Mutating an antibody Fv against a cupin

Target cupin, possibly one domain of the protein: MTDKRPRPGRPKAEPTLQIDNERVRVMLWRFSPGAETGWHRHGHDYVVVPLTTGNLMLEEPDGSSHTAELRAGASYSRLLGVEHNVVNPSEDSDFAFVEIELK

Starting Fv: VH: EVQLVESGGGLVQPGGSLRLSCAASGFTFSKYNMSWVRQAPGKGLEWVSVIHSLDKTYYADSVKGRFTISRHNSKNTLYLQMNSLRAEDTAVYYCARISEAFLVWGQGTTVTVSS VL: DIVMTQSPSFLSASVGDRVTITCRASQGISINLAWYQQKPGKAPKLLIYAASSLQSGVPSRFSGSGSGTEFTLTISSLQPEDFATYYCQQIGIYPPFTFGQGTKLEIK

Folding the sequences together gives this model.
Amino acid sequence: MTDKRPRPGRPKAEPTLQIDNERVRVMLWRFSPGAETGWHRHGHDYVVVPLTTGNLMLEEPDGSSHTAELRAGASYSRLLGVEHNVVNPSEDSDFAFVEIELK
Amino acid sequence: EVQLVESGGGLVQPGGSLRLSCAASGFTFSKYNMSWVRQAPGKGLEWVSVIHSLDKTYYADSVKGRFTISRHNSKNTLYLQMNSLRAEDTAVYYCARISEAFLVWGQGTTVTVSS
Amino acid sequence: DIVMTQSPSFLSASVGDRVTITCRASQGISINLAWYQQKPGKAPKLLIYAASSLQSGVPSRFSGSGSGTEFTLTISSLQPEDFATYYCQQIGIYPPFTFGQGTKLEIK
């Protein structure tokens, strides 16, 4: 019987918690080629600050995916409630960003 | 395929009330942030309201205090309760799903506020 | 509120022309810009998201560029079905998620 499982073979992105207090939670995410965060849902509004320039692929709950080019230092934000899996689609380049959740 | 079907529009007098509904299908409704956007006759698009999947709500200043966005996840339905309606609220009202940083649009329902 | 200003508001062009529509944000929005096409009596349709990413099923003659405060939608060779009104929207900072005033593209 087929069920929904993560794709085998993708490396895991490496999170590093930098700040966690009553106002913010700040996480550094580093992605080797092909790495993924795993499915997660944001409980807070958040800001993303790319540290590198490159493409990220975002998988959505409806089975679709979207790729966007992010530029180092070009920050953006999202409302809470977003559920997705974030993937570095590059075959040979690392990607990194800082994620800032606003409590 | 994603489908959003609005209903509940019609003619109403100034000061009256209407409740719009948006029936959603083709996706897991409870996992998405949802929005209302309106367009007055011959005019551009105006964002009205957002409700996130965890029920936090946001409103345009022009409707704050008069309109209430809500959702019923088990019915896959988004609502807009519109009170104290004014002539300038006359518009086509679109239901929209927020997919990351863009909207997926419904077909629209027309609200006309006229004495 | 972030004000989105489109230019031009009205554009007359011929089939086969290259057309360019610009959108300027009153403050930086990074790449958080979507472009929509709307035909009379119809709901808007997504063309470009994240400033430059082409939505699935949209013809490759459409392209988007820009970041920060200045953004461009380009149609490389205008087709008859491209006569419509075009809107930009910022949707990556806090609400309100504001739209440009629109650009009406008509047959010359």
């Amino acid at each position: 019987m087929t069920d929904k499982r993560p794709r085998p073979g993708r490396p895991k992105a490496e999170p590093t918690l930098q700040i966690d207090n009553e106002r913010v939670r700040v996480m550094l995410w580093r992605f080797s080629p092909g790495a993924e965060t795993g499915w997660h849902r944001h409980g807070h509004d958040y800001v993303v600050v790319p540290l590198t320039t490159g493409n990220l692929m975002l998988e959505e709950p409806d089975g679709s995916s979207h790729t966007a080019e992010l530029r180092a230092g070009a920050s953006y934000s999202r409302l809470l409630g977003v559920e997705h899996n974030v993937v570095n689609p590059s075959e040979d380049s690392d990607f990194a960003f800082v994620e800032i959740e606003l409590k | 395929e994603v489908q959003l079907v609005e209903s509940g529009g019609g003619l109403v007098q100034p000061g009256g009330s209407l409740r719009l509904s948006c029936a959603a299908s083709g996706f897991t409704f409870s996992k998405y942030n949802m929005s209302w956007v309106r367009q007055a006759p011959g005019k551009g698009l105006e964002w009205v309201s957002v409700i996130h999947s965890l029920d936090k709500t946001y409103y345009a200043d022009s409707v704050k205090g008069r309109f209430t966005i809500s959702r019923h996840n088990s019915k896959n339905t988004l609502y807009l309760q519109m009170n104290s309606l004014r002539a300038e609220d006359t518009a086509v009202y679109y239901c929209a799903r927020i997919s990351e940083a863009f909207l997926v649009w419904g077909q629209g329902t027309t609200v006309t506020v006229s004495s | 509120d972030i004000v989105m200003t489109q230019s031009p508001s009205f554009l007359s062009a011929s089939v086969g022309d290259r057309v360019t529509i610009t959108c300027r944000a009153s403050q930086g929005i990074s790449i958080n810009l979507a472009w929509y096409q709307q035909k009379p009596g119809k709901a808007p349709k997504l063309l470009i998201y994240a400033a430059s990413s082409l939505q699935s099923g949209v013809p490759s003659r459409f392209s988007g560029s820009g970041s920060g405060t200045e953004f461009t939608l380009t149609i490389s060779s205008l087709q008859p079905e491209d006569f419509a009104t075009y809107y930009c929207q910022q949707i990556g900072i806090y609400p309100p998620f504001t739209f440009g005033q629109g650009t009406k593209l008509e047959i010359k």

The site lay mostly on the target's strands, taking in L58, E60, H66 to L70 and Y76 to R78, along with loop residues such as P61, D62, L79 and L80. Antibody residues are marked VH or VL and numbered sequentially along each chain. All structures and binding outcomes here were computed, and none was measured. Each step was made from, and compared with, the best design so far.

1. VH Y32S and VH K56Y were tried together. Y32, in CDR-H1, hydrogen-bonded to target E60 and the D62 backbone and rested against P61; K56, in CDR-H2, grazed target L80. The pair was predicted to bind far worse and was dropped. No reliable pose emerged, so neither mutation could be blamed alone.

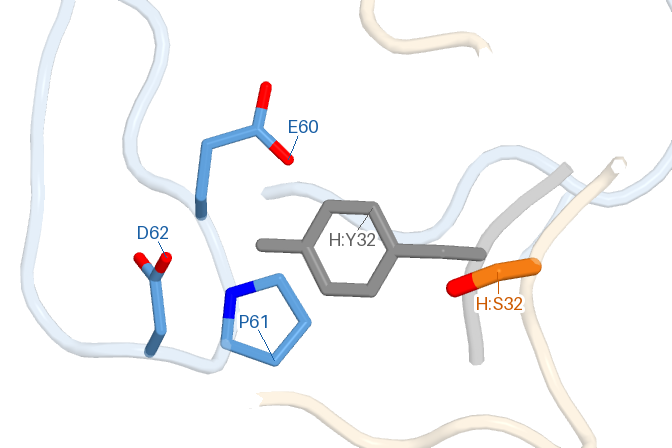
VH Y32S by target E60, P61 and D62, with the old side chain gray, the new one orange and target residues blue. These views use one predicted model apiece and draw its polar contacts as dashes; the text follows the consensus of the predictions, so the two can differ.

2. VH F102L replaced a CDR-H3 ring that lay against target H66. It came out behind in the prediction and was not kept. The pose was uncertain, but leucine may have been a poor substitute for a flat aromatic face against histidine.

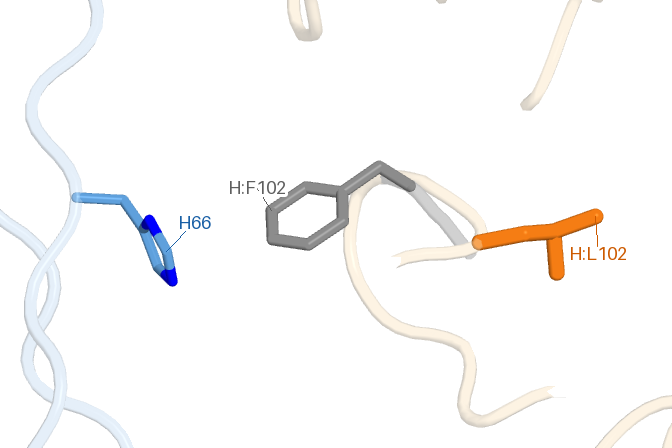
VH F102L, laid onto the earlier design's pose, by target H66.

3. VH Y32T changed only the tyrosine touching target E60, P61 and D62. Predicted binding was far worse, and the tyrosine stayed. There was no dependable pose; threonine has a hydroxyl but probably lacked the reach and surface of the ring.

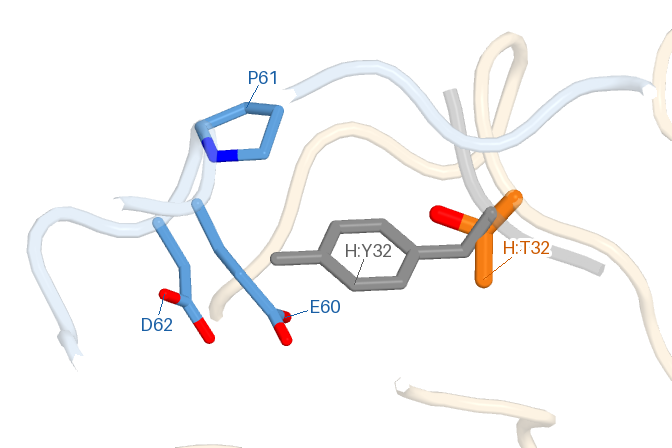
VH Y32T by target E60, P61 and D62.

4. VH E100N was paired with VL I93P. E100, in CDR-H3, formed a salt bridge with target R78, hydrogen-bonded to H84 and touched L58 and the like-charged E60; I93, in CDR-L3, only brushed target S77. The variant fell far behind in the prediction and was discarded. Its pose was unreliable, and either the lost charge or a proline-constrained loop could have been responsible.

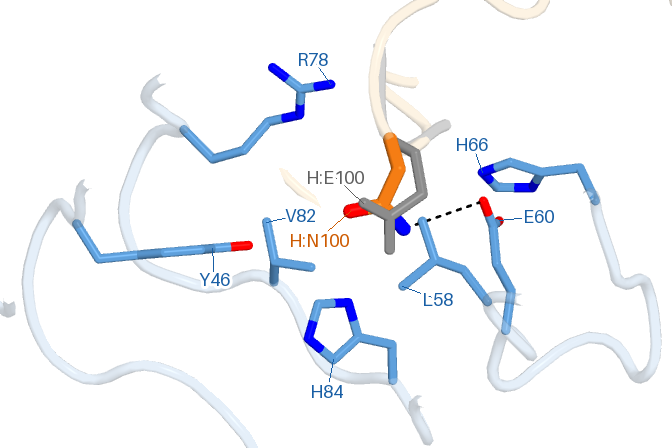
VH E100N among target L58, E60, R78 and H84.

5. VH Y32L put an aliphatic side chain in place of the tyrosine at target E60, P61 and D62. It was predicted to bind worse and was set aside, again without a trustworthy pose. Serine and threonine offered a hydroxyl and leucine offered bulk, which suggested that the position needed both.

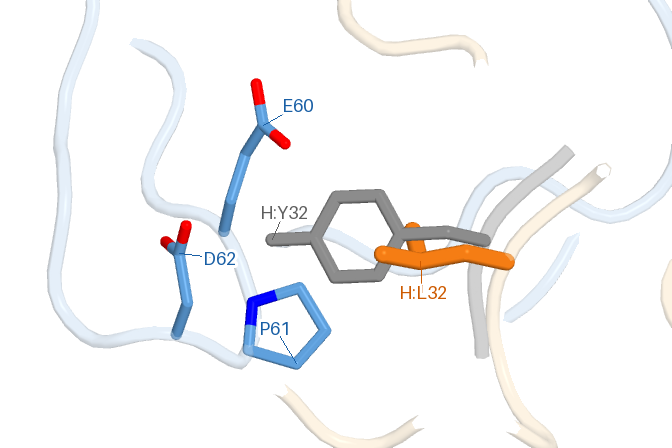
VH Y32L by target E60, P61 and D62.

6. VH H52N came with VL Y94L. H52, in CDR-H2, sat against target L80, while Y94, in CDR-L3, skimmed target D45 and S77. The prediction was about level, so neither was carried forward. N52 still met L80 and L94 lay against D45 and L79, apparently with no net benefit.

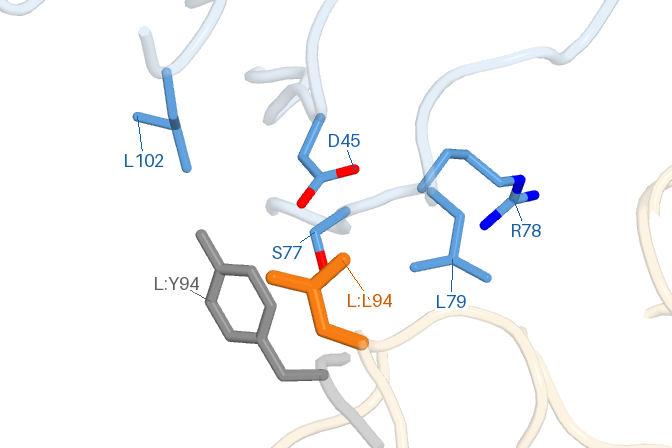
VL Y94L near target D45, S77 and L79.

7. VH H52S shortened the residue against target L80. This design was predicted to bind far better and became the best design so far. Serine kept the L80 contact, VH S53 and L54 gained contacts with target G81 and G43, and VH Y32 added a hydrogen bond to D62. A side chain smaller than histidine or asparagine probably let CDR-H2 settle closer.

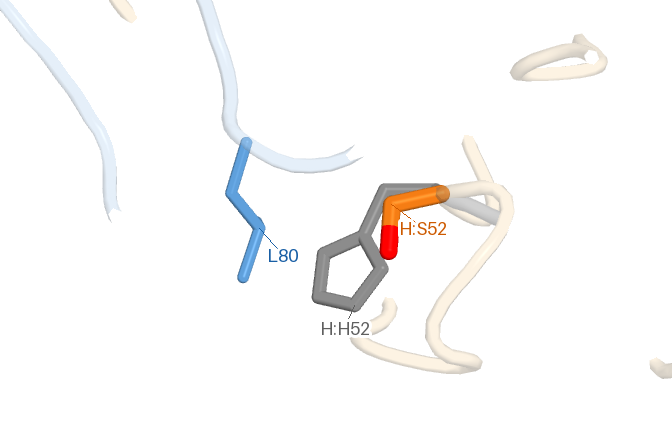
VH H52S beside target L80.

8. VH S53Y and VH K56I both altered CDR-H2. S53 touched target G81 and hydrogen-bonded to its backbone, and K56 now leaned on target L80. The pair came out far behind in the prediction and was dropped. Y53 touched R41, L80 and G81 without that bond, I56 hardly reached L80, and VH Y32 lost contacts with E60 and D62. The larger ring may have displaced the loops, though it was not tested alone.

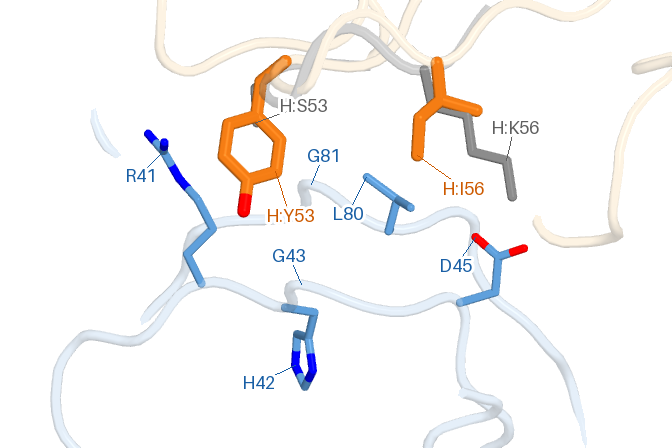
VH S53Y and VH K56I near target R41, L80 and G81.

9. VH K56V exchanged the lysine on target L80 for a short, branched residue. Predicted binding was essentially unchanged, and the lysine was retained. Valine also touched L80, so the positive charge seemed dispensable.

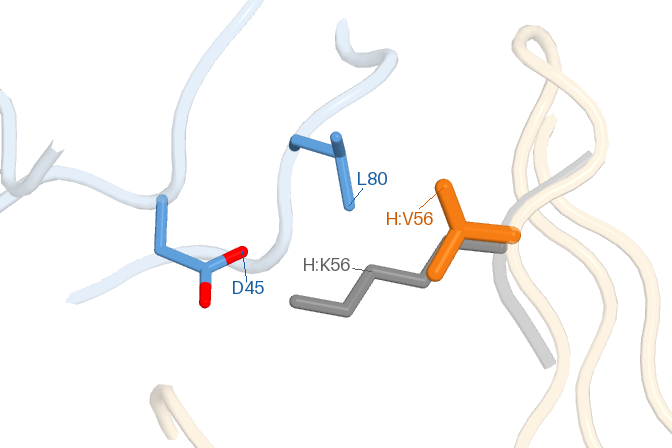
VH K56V near target D45 and L80.

10. VH A101Y enlarged a CDR-H3 residue that had only slight contact with target R78. It came out ahead in the prediction and joined S52 in the best design so far. The tyrosine lay against target L58, H66 and A68, likely covering a largely nonpolar patch beyond alanine's reach.

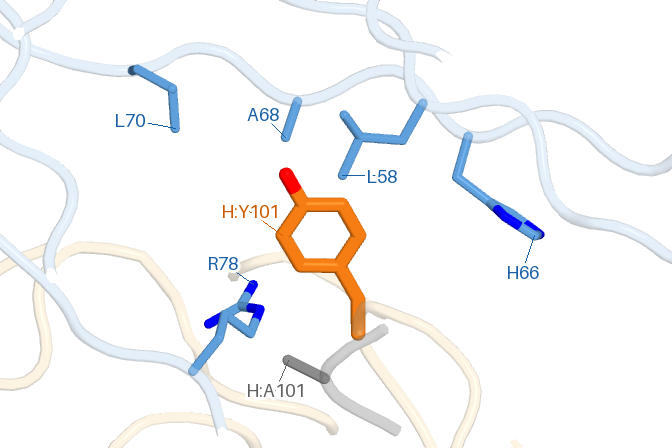
VH A101Y among target L58, H66, A68 and R78.

11. VH E100Y removed the glutamate that paired with target R78, hydrogen-bonded to H84 and touched L58. The variant was predicted to bind worse and was not kept. Tyrosine preserved the H84 bond and touched L58, E60, R78 and V82, but the salt bridge was gone and VH Y101 lost L58 and A68. Extra surface apparently did not replace the charge, in keeping with step 4.

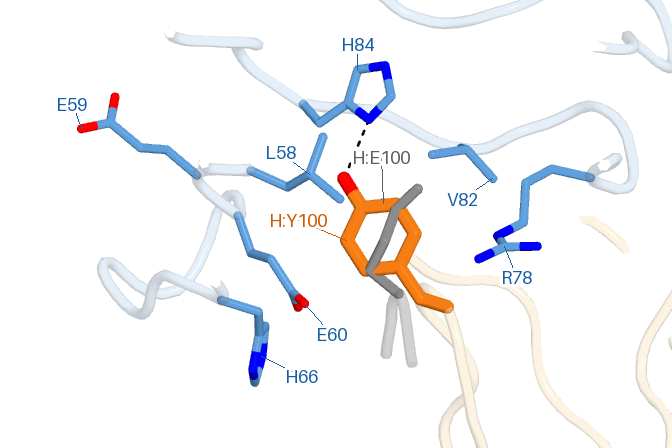
VH E100Y among target L58, E60, R78, V82 and H84.

12. VL A50W placed a large ring in CDR-L2, where alanine touched target A68. The prediction put it far behind, and alanine stayed. Tryptophan reached L58, T67 and A68, but VH Y101 lost A68, and contacts with target A74 and L80 disappeared elsewhere. The two rings probably competed for one patch.

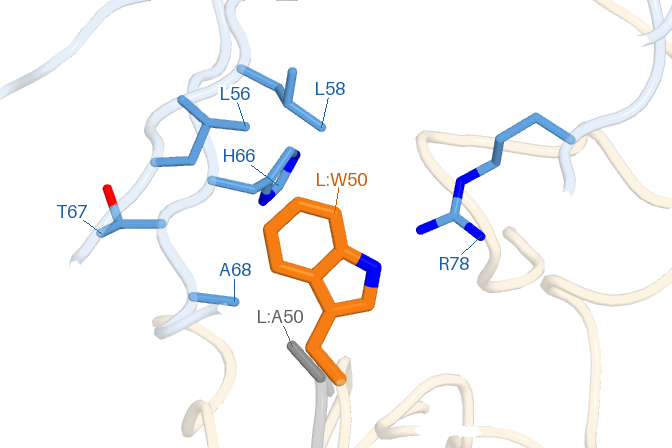
VL A50W by target L58, T67 and A68.

13. VH N33A was combined with VL Y94T. N33, in CDR-H1, hydrogen-bonded to the target L80 backbone and touched G81; Y94 by now rested on target L79. Together they were predicted to bind worse and were dropped. A33 made no lasting contact, T94 bonded to S77 through its backbone, and VH S99 lost a hydrogen bond to E60. Losing the asparagine's bond was a plausible but untested cause.

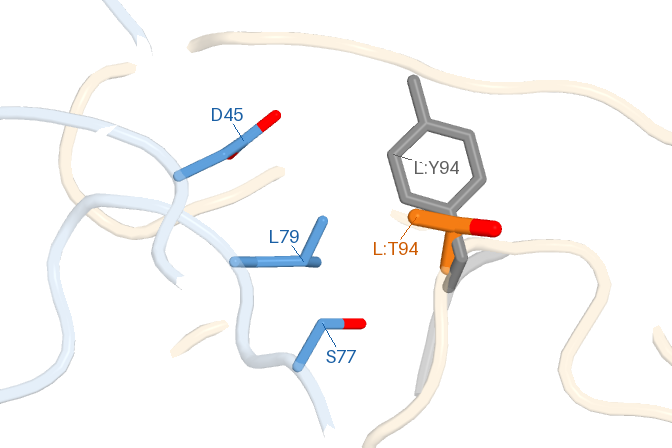
VL Y94T near target D45, S77 and L79.

14. VH S99G was tried with VL I93H. S99, in CDR-H3, hydrogen-bonded to target E60, while I93 touched target Y76 and made a backbone hydrogen bond to S77. This variant came out far behind in the prediction and was discarded. Both new residues made only glancing contact, VH E100 lost its R78 salt bridge, and VH Y32 lost a bond to D62. Glycine may have loosened CDR-H3, but the histidine could also have contributed.

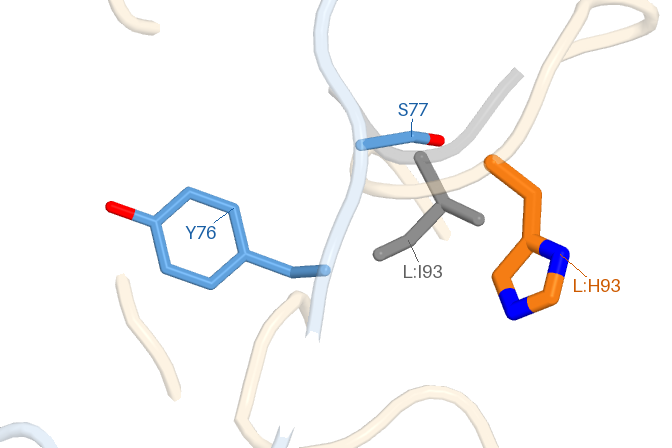
VL I93H by target Y76 and S77.

15. VL S53N accompanied VL Y94L. S53, in CDR-L2, hydrogen-bonded to the target T67 backbone, and Y94 lay on target L79. The pair was predicted to bind better, and both were kept. N53 held the T67 bond, L94 had no persistent contact, and several VH contacts were lost, including the S99 bond to E60. The contacts did not explain the gain, and neither mutation was isolated.

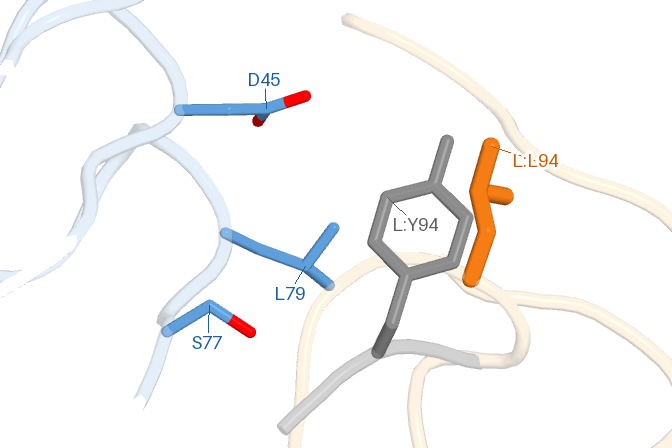
VL Y94L near target D45, S77 and L79.

The best design overall carried VH H52S, VH A101Y, VL S53N and VL Y94L. It had a confidently modelled interface and was predicted to bind far better than the start.

Final Fv: VH: EVQLVESGGGLVQPGGSLRLSCAASGFTFSKYNMSWVRQAPGKGLEWVSVISSLDKTYYADSVKGRFTISRHNSKNTLYLQMNSLRAEDTAVYYCARISEYFLVWGQGTTVTVSS VL: DIVMTQSPSFLSASVGDRVTITCRASQGISINLAWYQQKPGKAPKLLIYAASNLQSGVPSRFSGSGSGTEFTLTISSLQPEDFATYYCQQIGILPPFTFGQGTKLEIK

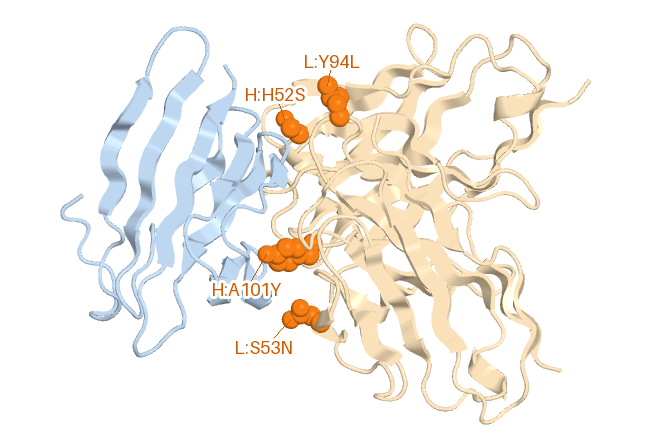
The final complex, with the target pale blue, the binder pale orange and side chains that differ from the start as orange spheres.

Against this target, the predictions favored tyrosine at VH 32 for target E60, P61 and D62, and glutamate at VH 100 for R78 and H84. They favored aromatic rings at VH 101 and 102 over the patch formed by target L58, H66 and A68, with a small alanine beside them at VL 50. At target L80 and G81 they preferred a small serine at VH 52. Less certainly, because these positions changed only in pairs, they supported the hydrogen-bonding side chains of VH N33, S53 and S99, along with VL I93, and VL N53 together with L94. VH 56 tolerated lysine or valine. The changes to avoid were removing the rings at VH 32 and 102, neutralizing VH 100, and adding bulk at VL 50 or, probably, VH 53.